Biochemist: The surface this binder is meant to cover lies on a bacterial ATPase, possibly a single domain of it. What does it look like? The binder is a 78-residue miniprotein.

Target sequence: MSHVVAVMEREAGLGYRLAGVELREASTAEEMGRKVEALSADPGVRLVLLDEDMFRGLPAALQRKLEESRMPVFLPVPALPLRTGAVRPEEYIARLIRRAVGYQIRIRR

Starting binder: SEDEFEEALEEFEEKFERAVERFERNGGGDNYEELVEELEEAAEEFVSKVATDPESQEVLYEILLVAFPPFFFFLFRR

Predicted complex (target, then binder):
């Protein structure tokens, strides 16, 4: 999992760190913007998880650039499923899968 | 096809839901390794059904695997 990086607040990233995902802490869209630029240039990074609210705060042109990236894949995720009943686990995962498929993951035809 | 993708995804969602329900019914904690193993098996099955190339398979599998710990972490907080 060393090629997976998360860009989000520390508390939001705790669960991902448990999975071995490297956390690059960011508290603002400006901080996220600088870190995604560096990560875009890192050939060792394949997947970058982004705090969704912070991602939506990025300039629209940057949002589009990240959505079009194939290496690494940038995937906005809800910060955490923090509340019971807010998002069911299987629904959360399905949303992630559908978004990843839209980001150029090829499926069988 | 899109129909095959949706069908495979529904199967994965069902397996995931049943595994989580079993984990919660058993009181959690001691069974978390079994939960992880069941979800990893379901994820591997799903990826093998839907992804066409090794790079896509790896990314999709990694997405599925990183989704488990945040959910599991909050189950313990309850």
């Amino acid at each position: 999992m060393s090629h997976v990086v998360a860009v989000m607040e520390r508390e939001a990233g705790l669960g991902y760190r448990l999975a071995g995902v490297e956390l690059r802490e960011a508290s603002t869209a400006e901080e996220m913007g600088r870190k995604v630029e560096a990560l875009s240039a890192d050939p060792g990074v394949r997947l970058v998880l982004l705090d969704e609210d912070m991602f939506r705060g990025l300039p629209a042109a940057l949002q589009r650039k990240l959505e079009e990236s194939r290496m690494p894949v940038f995937l906005p995720v809800p910060a955490l499923p923090l509340r019971t009943g807010a998002v069911r686990p299987e629904e959360y995962i399905a949303r992630l899968i559908r978004r990843a498929v839209g980001y150029q993951i090829r499926i069988r035809r | 096809s899109e129909d095959e993708f949706e069908e495979a995804l529904e199967e994965f969602e069902e397996k995931f839901e049943r595994a989580v329900e079993r984990f919660e019914r058993n009181g959690g904690g001691d069974n978390y390794e079994e939960l992880v193993e069941e979800l990893e098996e379901a994820a591997e099955e799903f990826v093998s059904k839907v992804a066409t190339d090794p790079e896509s398979q790896e990314v999709l599998y990694e997405i599925l695997l990183v989704a488990f710990p945040p959910f599991f972490f909050f189950l313990f907080r309850r």

Structural biologist: One target helix carries L14, G15, Y16, L18 and A19, and a longer helical stretch runs from P89 to R108. Strands contribute V4, L47 and V73, and a loop adds L80 to R83. Nothing here is measured in a lab: every structure and every effect comes from computation.

Biochemist: The first mutant is E17K/E62Q, in binder helices 1 and 3. The starting model places neither glutamate reliably against the target. Does the pair reduce the binder's predicted affinity?

Structural biologist: No, it raises it, and the binder settles into a defined position. K17 lies against target E90, and Q62 against target V4. Lysine probably suits an acidic neighbor, and neutral glutamine should be easier to bury beside valine, though their contributions can't be separated. Both carry forward.

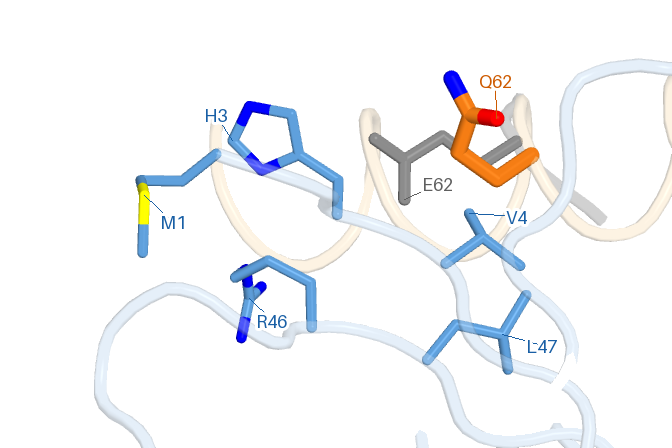
Binder swap E62Q near target V4, R46 and L47, with the old side chain gray, the new one orange and target residues blue. Only one of the repeated predictions is pictured each time, with dashes for its possible hydrogen bonds; the text counts only contacts that most of the models share.

Biochemist: Binder E13, in helix 1, touches target A94, while the backbone of binder S48, in helix 2, hydrogen-bonds to target R108. Is predicted binding preserved, improved or reduced following E13D/S48A?

Structural biologist: Greatly reduced, and the model loses any dependable placement. Aspartate is shorter and less helix-friendly than glutamate, which may matter. Alanine could still make the backbone bond, but either swap could be responsible.

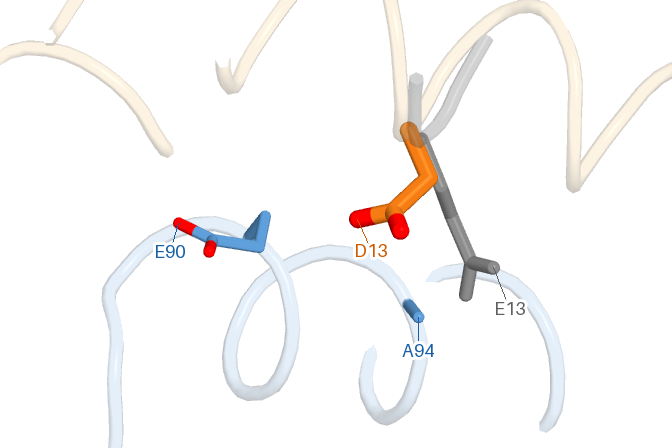
Binder swap E13D, with target E90 and A94.

Biochemist: Binder V59, in helix 3, sits against target V73 and I105. Does V59F enhance binding in the model?

Structural biologist: No, predicted binding drops, and the binder's position becomes uncertain. Perhaps the ring doesn't fit the interface as currently arranged, but there are no reliable new contacts to show that.

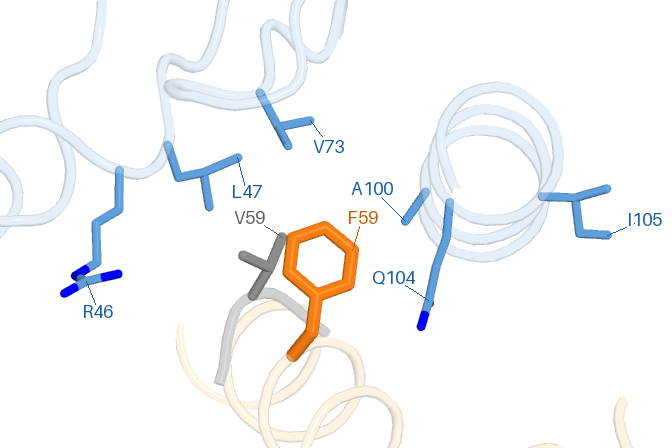
Binder swap V59F, with target V73, A100, Q104 and I105.

Biochemist: Binder E6, in helix 1, forms a salt bridge with target R98. After E6F, how well is the binder expected to bind?

Structural biologist: Probably less well than before, with no clear docking arrangement. Phenylalanine can't pair its charge with arginine as glutamate does, so the lost salt bridge is the likely cost.

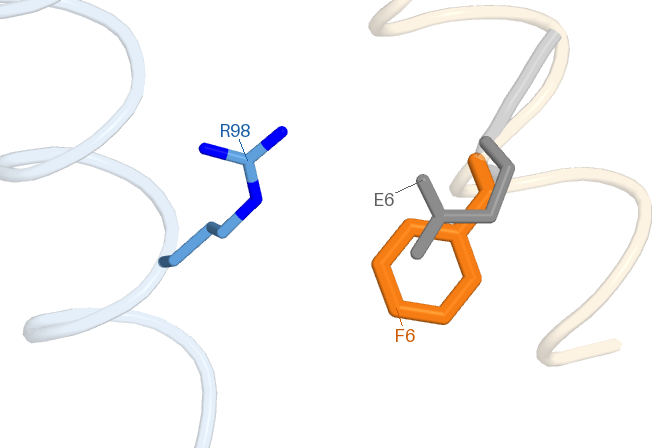
Binder swap E6F, with target R98.

Biochemist: Next door, binder F5 rests on target I97, V101 and I107. Where do the predictions rank F5V against the best design so far?

Structural biologist: Far below it, and again the complex is poorly defined. Valine is still hydrophobic, but it presumably lacks the reach to cover that patch, and it is less comfortable in a helix.

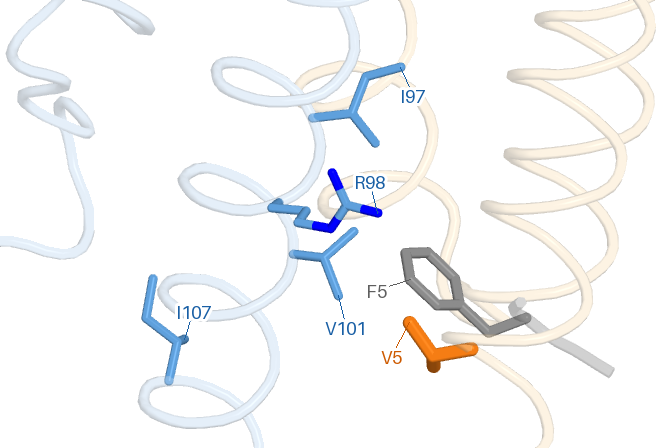
Binder swap F5V, with target I97, V101 and I107.

Biochemist: Binder F46, in helix 2, contacts target I97, and binder V66, in helix 3, contacts target V21. Does F46Y/V66I make a better or a worse predicted binder?

Structural biologist: A worse one, without a trustworthy position on the target. Tyrosine may bring a hydroxyl into nonpolar surroundings with no partner for it, but this mutant can't tell us which swap matters.

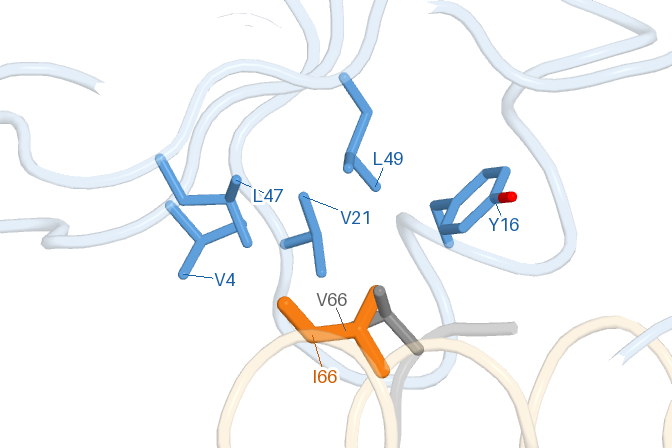
Binder swap V66I, with target V4, Y16 and V21.

Biochemist: Near the end of binder helix 3, F71 touches target L82 and P89, while F74 only grazes target L82 and R83. Does F71V/F74Y reduce predicted affinity?

Structural biologist: No, it raises it. V71 nestles against target P89, Y92 and I93. Y74 meets target L80 and L82 and hydrogen-bonds to the backbone of target E11 and A12. Binder L9 and F12 also reach target I97, while binder L60 leaves it. A smaller residue may let the helix seat more closely, and the hydroxyl may help anchor it. The pair shares the credit and joins the best design so far.

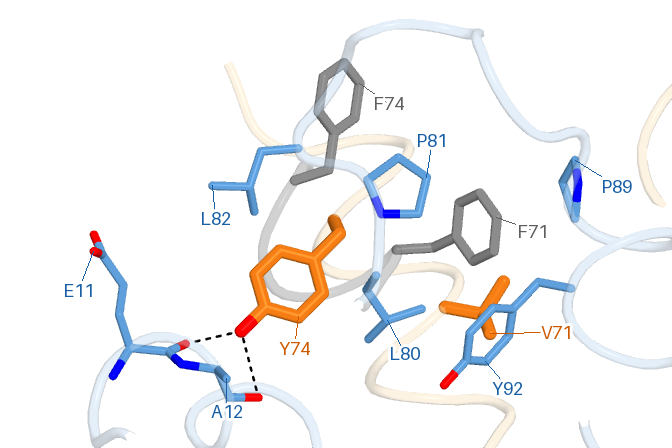
Binder swaps F71V and F74Y, with target E11, A12, L80, L82, P89 and Y92.

Biochemist: Binder A51, in the loop after helix 2, makes a backbone hydrogen bond to target R108. Is modelled binding preserved, improved or reduced following A51F?

Structural biologist: Improved, so F51 stays. Its ring lies on target V101 and Q104, probably covering surface that alanine couldn't reach. The neighborhood rearranges too: binder backbone bonds to target R108 give way to a salt bridge from binder D53, and binder V50 gains contact with target V101.

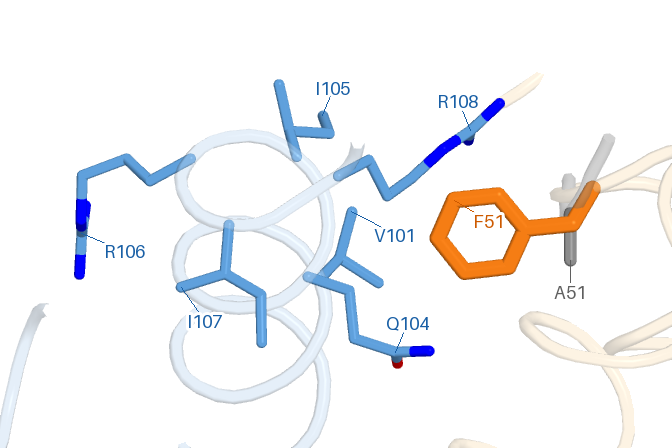
Binder swap A51F, with target V101, Q104 and R108.

Biochemist: Binder P69, in helix 3, sits against target L18 and A19. Does P69H enhance predicted binding?

Structural biologist: No, it reduces it sharply. Histidine keeps only target A19, and distant contacts disappear, including binder V20 with target P89. Proline's compact, nonpolar ring probably suits this spot, and its backbone constraint may shape the end of the helix.

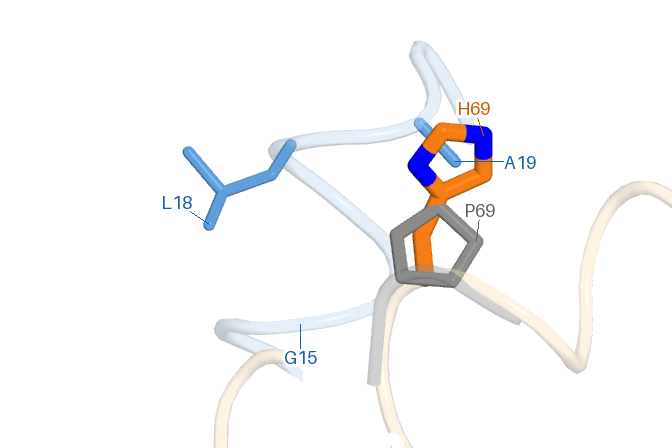
Binder swap P69H, with target G15, L18 and A19.

Biochemist: Its neighbor, binder P70, lies on target G15 and Y16. After P70F, how well should we expect it to bind?

Structural biologist: Probably far less well than before, and the model can't place the binder convincingly. Glycine has no side chain, so target G15 allows a close approach that a bulky phenylalanine may prevent.

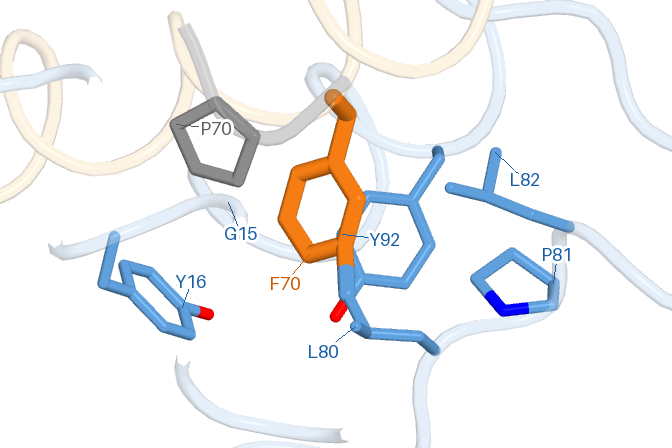
Binder swap P70F, with target G15, Y16 and L82.

Biochemist: In helix 1, binder E6 still pairs with target R98, and binder F16 covers target P89, E90 and I93. How does E6L/F16M rank in predicted binding?

Structural biologist: Far below the best design so far, with no well-defined complex. Leucine forfeits the salt bridge, as phenylalanine does, and flexible methionine may be a poor substitute for a broad ring. Their shares of the loss are unknown.

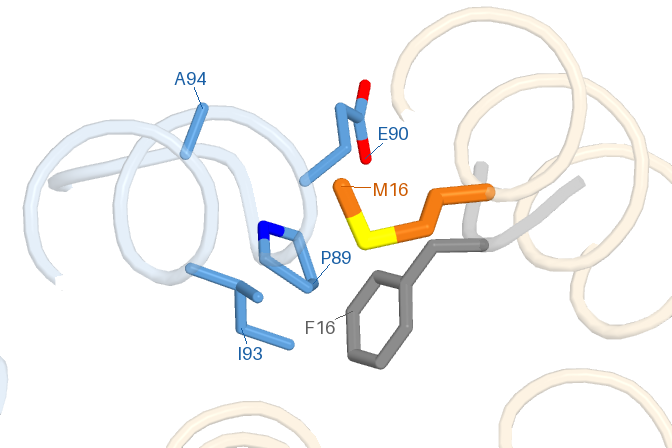
Binder swap F16M, with target P89, E90 and I93.

Biochemist: V59F comes up again, now in the design with V71, Y74 and F51, where binder V59 touches target Q104. A better or a worse binder, by prediction?

Structural biologist: A better one, and F59 is kept. The ring reaches target V73, A100, Y103 and Q104, while binder S56 now hydrogen-bonds to Q104 through its side chain. Binder Q62 loses target V4. The intervening swaps have probably shifted the interface enough to accommodate the ring, so the same swap can fare differently in a different background.

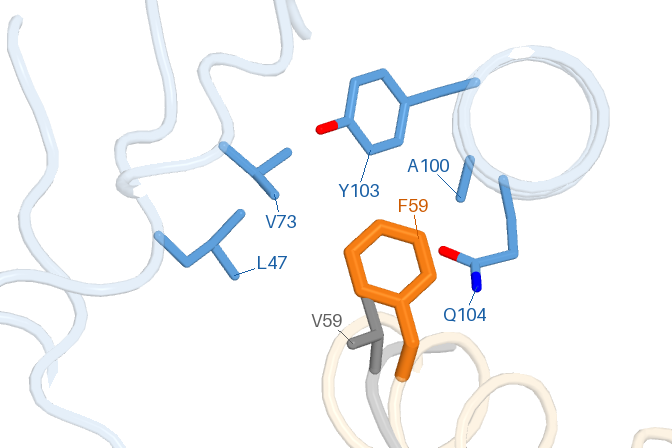
Binder swap V59F, with target V73, A100, Y103 and Q104.

Biochemist: That binder S56, early in helix 3, both touches target Q104 and hydrogen-bonds to it. Does S56Y reduce the computed affinity?

Structural biologist: Yes, considerably. Tyrosine still touches target Q104 but hydrogen-bonds to target R108 instead. Binder V20, V50 and I63 lose their contacts with target P89, V101 and L47, respectively. The larger side chain may gain locally while nudging the rest out of place.

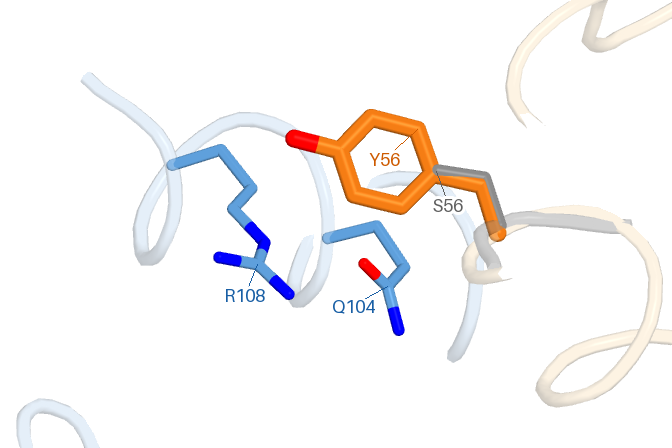
Binder swap S56Y, with target Q104 and R108.

Biochemist: Binder L9, in helix 1, contacts target A94, I97 and R98, and binder Y74 now rests against target P81. Is predicted binding preserved, improved or reduced following L9I/Y74F?

Structural biologist: Strongly reduced. I9 keeps the same partners, F74 moves to target L80 and L82, and binder V20 loses target P89. Isoleucine's branching near the backbone or the missing hydroxyl could matter, but the contacts don't explain so large a drop.

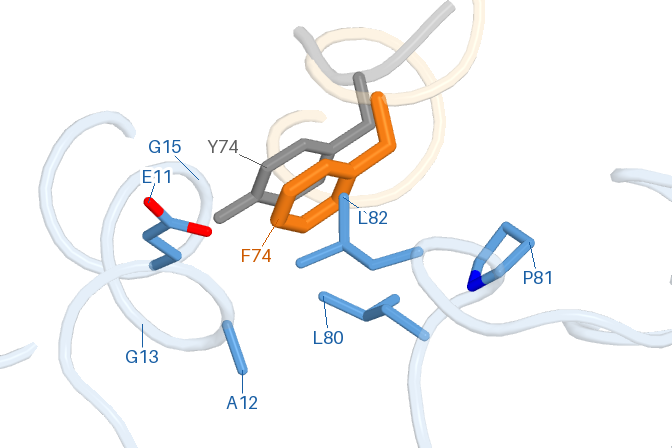
Binder swap Y74F, with target L80, P81 and L82.

Biochemist: Binder V66 still touches target V21. Does V66I on its own enhance modelled binding?

Structural biologist: Yes, it does, and it carries forward. I66 contacts target V4 and Y16, where the extra carbon probably fills hydrophobic space. That casts suspicion on F46Y in the earlier pair, although the background has changed too.

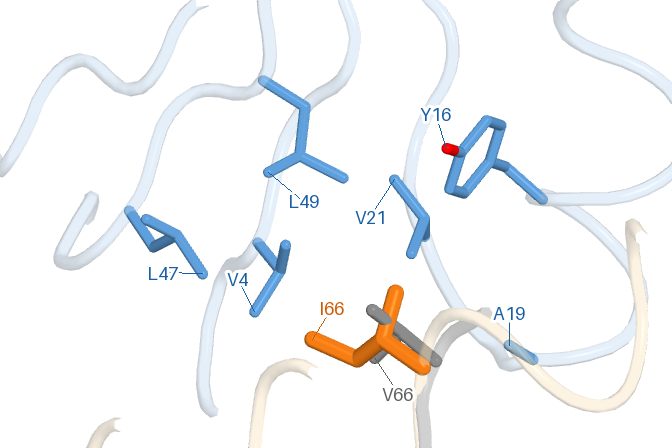
Binder swap V66I, with target V4, Y16 and V21.

Biochemist: Binder E13 lies against target E90 and A94, and binder P69 against target L18 and A19. After E13L/P69H, how well is it predicted to bind?

Structural biologist: Probably much less well than before. Both new residues keep those partners, but binder L9 loses target A94 and R98, and binder V20 loses target P89. P69H is the likelier cause, since it is also costly alone. The effect of E13L itself remains open.

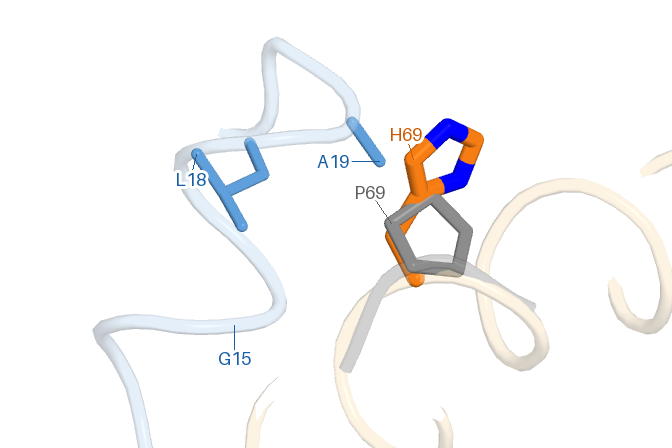
Binder swap P69H, with target G15, L18 and A19.

Biochemist: Which design comes out best overall?

Structural biologist: The one carrying E17K/A51F/V59F/E62Q/V66I/F71V/F74Y. Its predicted binding is far better than the starting design's, and its interface is modelled with confidence.

Final binder: SEDEFEEALEEFEEKFKRAVERFERNGGGDNYEELVEELEEAAEEFVSKVFTDPESQEFLYQILLIAFPPVFFYLFRR

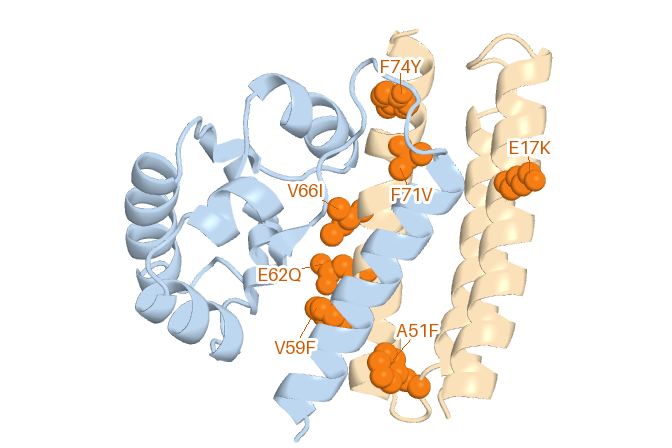
The final complex, with the target pale blue, the binder pale orange and side chains that differ from the start as orange spheres.

Biochemist: So what does this target want from a binder?

Structural biologist: The predictions favor broad hydrophobic cover of its long helical stretch. Binder F5, L9, F12, F46 and L64 gather around target I97, F16 covers target P89 and I93, and I63 meets target L47 and L96. Aromatic rings at binder 51 and 59 flank target Q104, though the ring at 59 helps only in the later background.

At the polar edges, they favor binder E6 opposite target R98 and a small hydrogen-bonding S56 beside target Q104. Binder K17 near target E90 fits too, though it is only seen as part of a pair. Further along helix 3, they favor isoleucine at 66, prolines at 69 and 70 against target G15 to A19, and valine at 71 together with tyrosine at 74.

They argue against shrinking binder F5, removing the charge at E6, or putting larger side chains at S56, P69 or P70, even when the replacement still touches the target.